The target is a CdiI immunity protein domain-containing protein from Geobacteraceae.

Target sequence: MAGTHHRLYEITQQVQGDPLGNALMDEVLTTCFDFTLGNRQALERLMRALTRFNQHLASYDAPIASGLFQGTPQEVSRWAEQLMDEILEHGAHS

Starting nanobody, numbered sequentially: DVQLVESGGGLVQPGGSLRLSCAASESISGFRVMAWYRQGPGEQRELVAVILASGRTTYADSVKGRFTISRDNAKNMVYLLMSNLRPEDTAVYYCNRSPRAPWGQGTQVTVSS

Every structure and binding effect described here is a computed prediction, and none has been measured.

Problem: What does T58S/R100N do to the starting design?

Solution: It gives a better predicted binder, which becomes the incumbent, the best design so far. In CDR2, T58 lay against target F33, D34 and L37. The smaller S58 gives up L37 but hydrogen-bonds to D34 and the target's T30 backbone. In CDR3, R100 had no steady partner, whereas N100 meets target E89. Either mutation could be responsible.

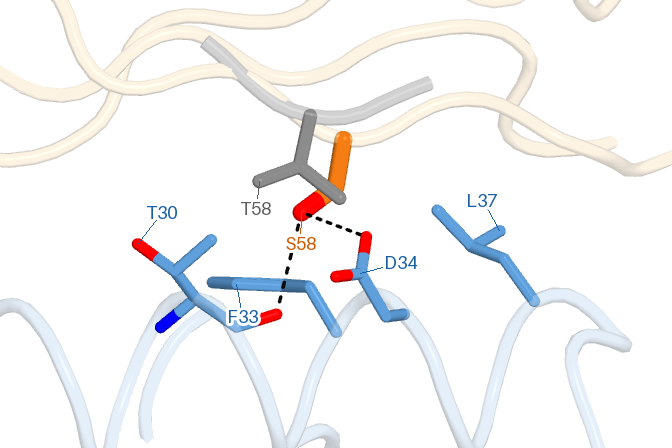
T58S beside target T30, F33, D34 and L37, with the old side chain gray, the new one orange and target residues blue. Here and below, any dashes link polar atoms that lie close in one sampled model; some don't hold up in repeat predictions, and the text doesn't count them.

Problem: How does G30N/R32L, in CDR1, compare with the incumbent?

Solution: It ranks worse. Position 30 finds no steady partner either way. L32 keeps arginine's contact with target L29 but cannot reproduce its hydrogen bond to N22 or salt bridge to D26. Binder R56 also loses its bridge to target E27, so uncompensated polar losses may be the cost.

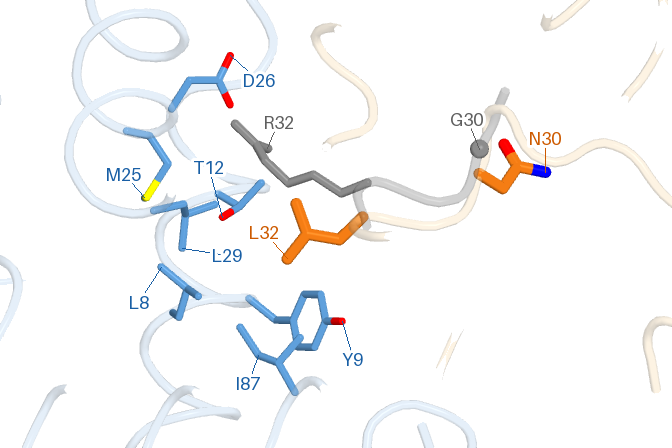
R32L and G30N near target M25, D26 and L29.

Problem: What follows from L52I/S58W/Y59H/S98N, spanning CDR2 and CDR3?

Solution: The variant is far less likely to bind, by the model, and has no reliable placement. Tryptophan may crowd the site where S58 bonded to target T30 and D34. But S98 also bonded to the target's L88 backbone, and L52 touched D26 and L29, so blame cannot be assigned.

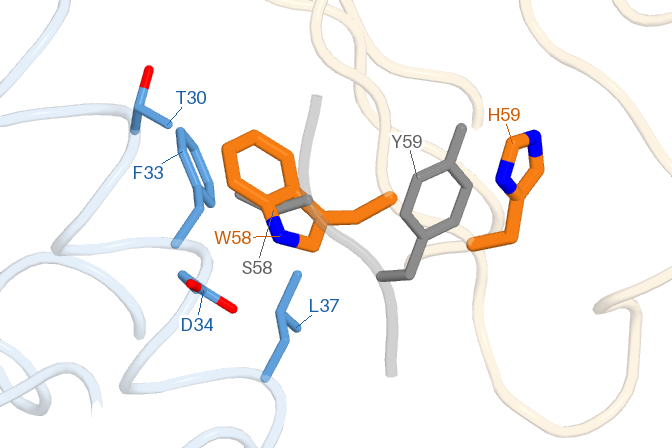
S58W and Y59H with target T30, F33, D34 and L37.

Problem: What if an arginine leaves CDR2 and another enters CDR3, through R56S/P99R?

Solution: The ranking is essentially unchanged, and the incumbent stays. Position 56 trades a salt bridge with target E27 for a hydrogen bond to D26. P99 simply rested against target L88; R99 adds a salt bridge to D85 and, having the amide hydrogen proline lacks, a backbone bond to L88. Gain and loss may cancel.

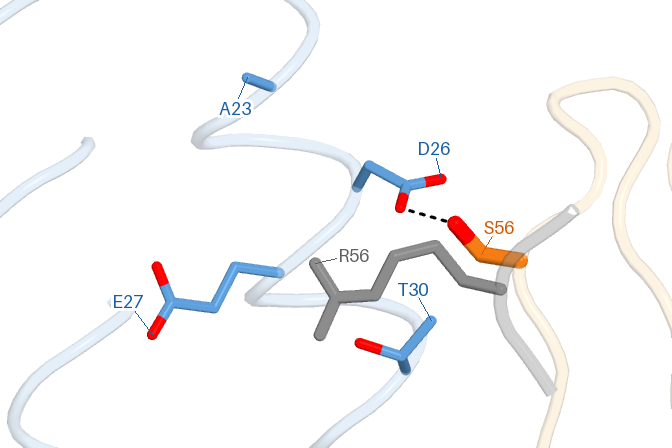
R56S near target D26, E27 and T30.

Problem: How do two tyrosines, F31Y/S54Y, fare?

Solution: They make a poorer predicted binder. F31 sat against target A92, which Y31 only grazes. In CDR2, Y54 lies against target N22 and D26 but lacks serine's hydrogen bond to D26, and binder R56 loses its bridge to target E27. Added bulk seems a weak substitute for those bonds.

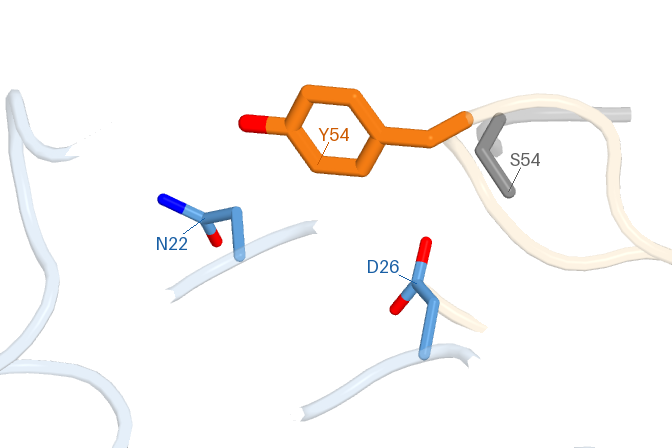
S54Y beside target N22 and D26.

Problem: Where does R32G/S98F rank?

Solution: It ranks worse, and the pose shifts. Glycine abandons R32's hold on target N22, D26 and L29. F98 finds hydrophobic partners in target L8 and I87 but gives up serine's bond to the L88 backbone. The new contacts apparently do not repay the losses.

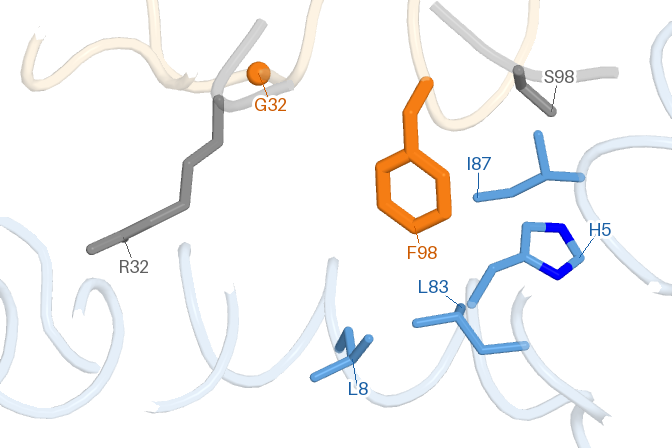
S98F and R32G near target H5, L8, L83 and I87, with the old binder laid onto the new pose.

Problem: And R32G/S98Y?

Solution: This is a far poorer predicted binder than the incumbent, and the model cannot settle on a complex. Only a hydroxyl separates it from the previous variant. That polar group might suit the hydrophobic spot by target L8 and I87 badly, though no contacts confirm this.

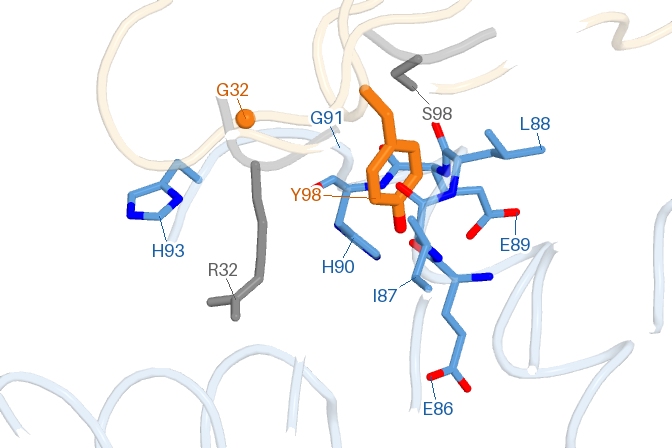
S98Y and R32G by target I87, L88 and E89, with the variant laid onto the earlier design's pose.

Problem: What is the effect of S58D/N100G?

Solution: The design ranks far worse, with no dependable pose. Aspartate at 58 would face target D34, suggesting charge repulsion where serine made a hydrogen bond. Glycine also removes the side chain at 100, where asparagine met target E89, and may loosen CDR3.

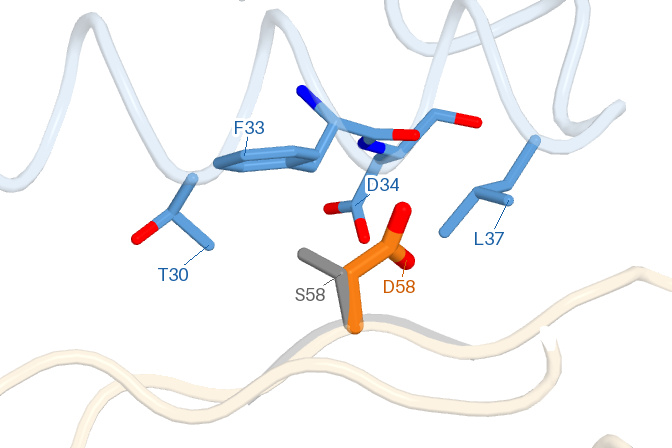
S58D near target T30, F33 and D34, with the variant laid onto the earlier design's pose.

Problem: What about R32L/N100R, which restores the original residue at 100?

Solution: Binding is far less likely, by the model, and the placement is uncertain. Leucine again removes the groups that bonded to target N22 and D26. Arginine might seem suited to target E89, but it made no steady contact in the starting design either.

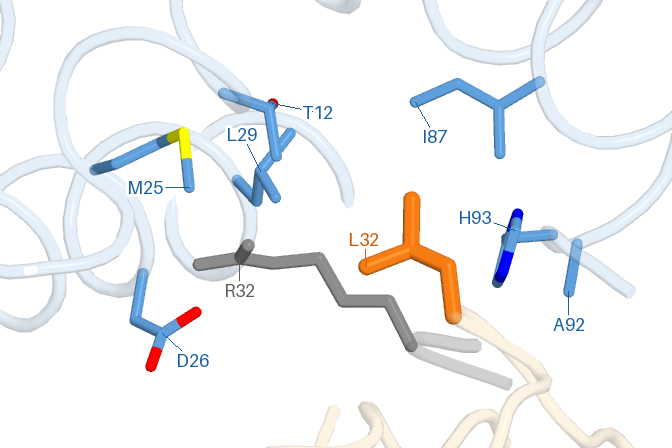
R32L among target M25, D26, L29 and A92.

Problem: How does the model treat two isoleucines, R32I/S58I?

Solution: It ranks them far worse and finds no convincing arrangement. Neither side chain can hydrogen-bond, so the links from R32 to target N22 and D26, and from S58 to target T30 and D34, are plausible casualties.

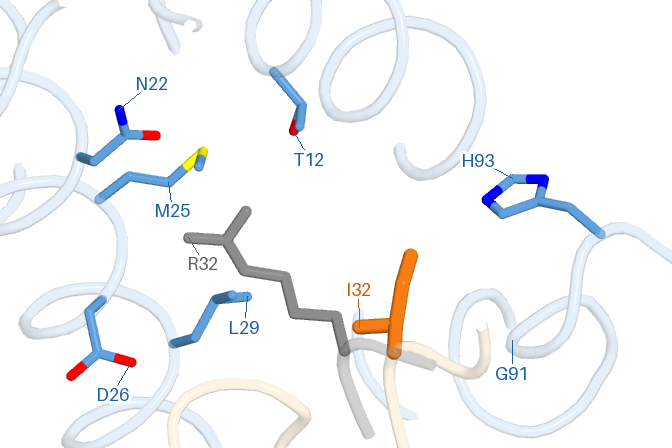
R32I near target N22, D26 and L29.

Problem: What comes of F31V/S54R/S58R/Y59E?

Solution: A far poorer predicted binder results, without a trustworthy pose. Arginines look complementary to target D26 and D34, but they replace serines already bonded there and may not fit. The changes at 31 and 59 prevent a firm verdict on either.

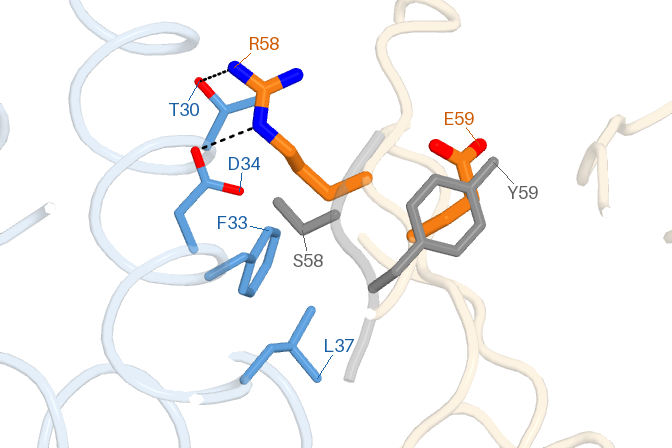
S58R and Y59E beside target T30, F33, D34 and L37.

Problem: How does F31L/L52R compare?

Solution: It ranks far worse, and its position on the target is unresolved. F31 touched target A92, while L52 lay against D26 and L29. Placing a long, charged side chain beside hydrophobic L29 could be costly, although the lost aromatic ring may matter too.

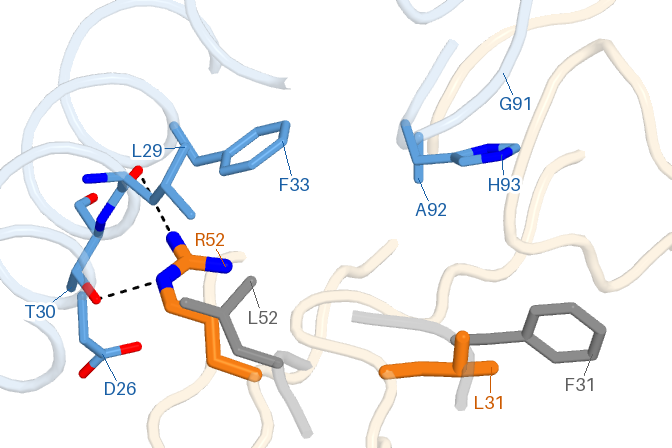
L52R and F31L with target D26, L29, F33 and A92.

Problem: What happens with G30Y/R32G/S58I/R97E, involving every CDR?

Solution: The model finds binding far less likely and offers no firm pose. The side-chain bonds of R32 and S58 are again removed. R97 only brushed target L88 and A92, but glutamate there brings negative charge toward an acidic target. Any of these could contribute.

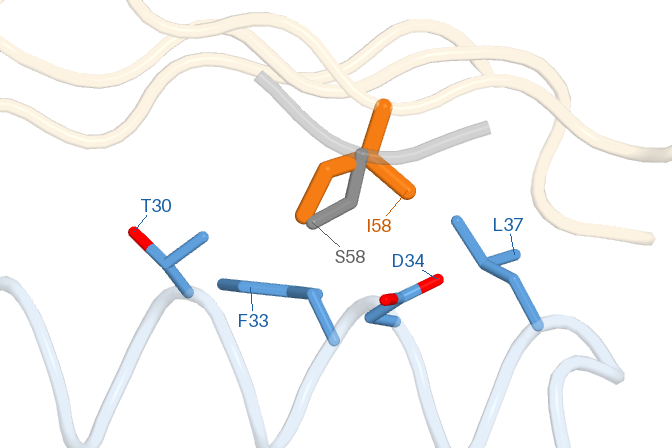
S58I near target T30, F33, D34 and L37.

Problem: What does G30N/R32L/S98R/P99R produce?

Solution: It produces a far better predicted binder and takes over as the incumbent. R98 exchanges serine's bond to target L88 for contact with H90 and G91. R99 forms salt bridges with target D85 and E89 and backbone bonds with L88 and E89, while binder N100 gains bonds to target E89 and H90. L32 gives up target N22 and D26, keeps L29 and bonds backbone to backbone with A92; N30 merely skims the target's tail.

G30N/R32L alone ranked worse, so adding the arginine pair turns the result around, probably by securing the target's acidic C-terminal region. Their separate shares are unknown.

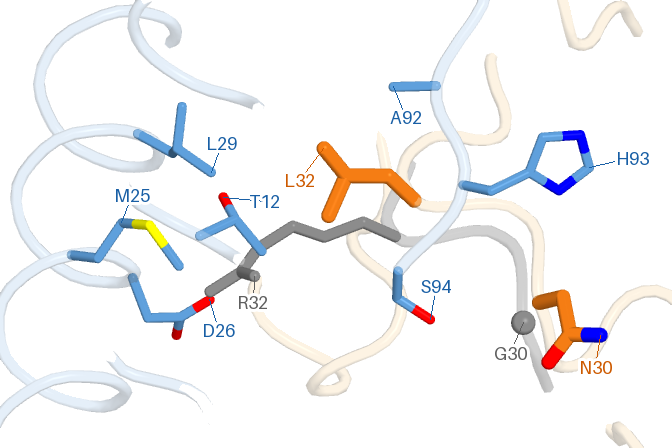
R32L and G30N with target L29, A92, H93 and S94.

Problem: How does this incumbent respond to R56S/A101G?

Solution: It becomes a poorer predicted binder. R56 bridged target D26 and E27 and touched T30; serine retains only a hydrogen bond to D26. Position 101 has no steady contact before or after, yet binder R99 and N100 lose their backbone bonds to target E89, perhaps because glycine relaxes the loop.

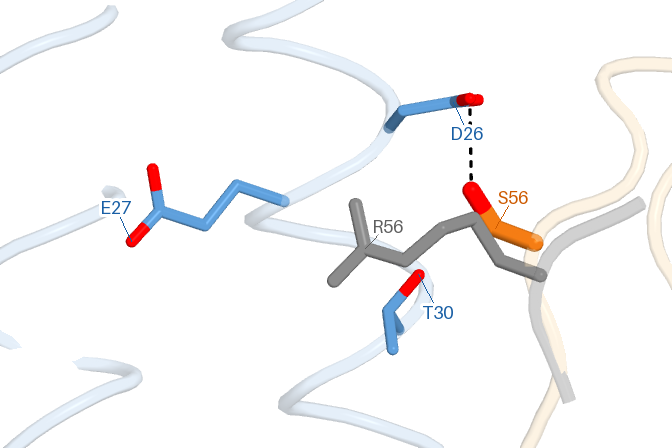
R56S beside target D26, E27 and T30.

Problem: What is the result of N30S/L52T/S54T/R99F?

Solution: The variant ranks far worse and cannot be placed with confidence. Phenylalanine cannot keep R99's salt bridges to target D85 and E89. The threonines may also disturb L52's contact with target F33 and S54's bond to D26, so the cause remains open.

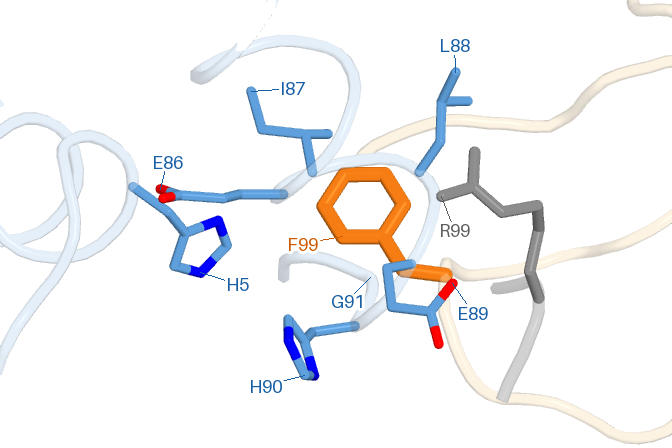
R99F near target L88, E89 and H90, with the variant laid onto the earlier design's pose.

The best design carries T58S/R100N and G30N/R32L/S98R/P99R. It is a far better predicted binder than the start, with a moderately confident interface.

Final sequence: DVQLVESGGGLVQPGGSLRLSCAASESISNFLVMAWYRQGPGEQRELVAVILASGRTSYADSVKGRFTISRDNAKNMVYLLMSNLRPEDTAVYYCNRRRNAPWGQGTQVTVSS

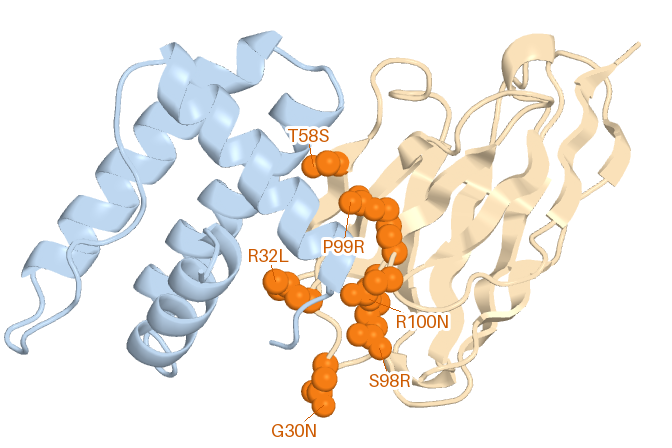
The whole final complex, with the target pale blue, the binder pale orange and side chains that differ from the start as orange spheres.

The predictions favor a hydrophobic center with polar anchors on either side. Binder V33, V50 and L52 cover target F33, while binder L47 meets target L37. Along the target's acidic helix, they favor small hydroxyl side chains at binder 54 and 58, bonding to D26 and D34, and an arginine at 56 reaching D26 and E27. At the target's C-terminal end, they favor binder R98, R99 and N100, which together engage D85 and L88 through G91.

Variants with bulky, hydrophobic or charged replacements for S58, or aromatics at 54, 98 or 99, all ranked lower, though always alongside other mutations. So did those replacing R32, except when leucine came with the new CDR3 arginines. Positive charge is favored at particular positions, and an acidic neighbor alone is not enough reason to add it.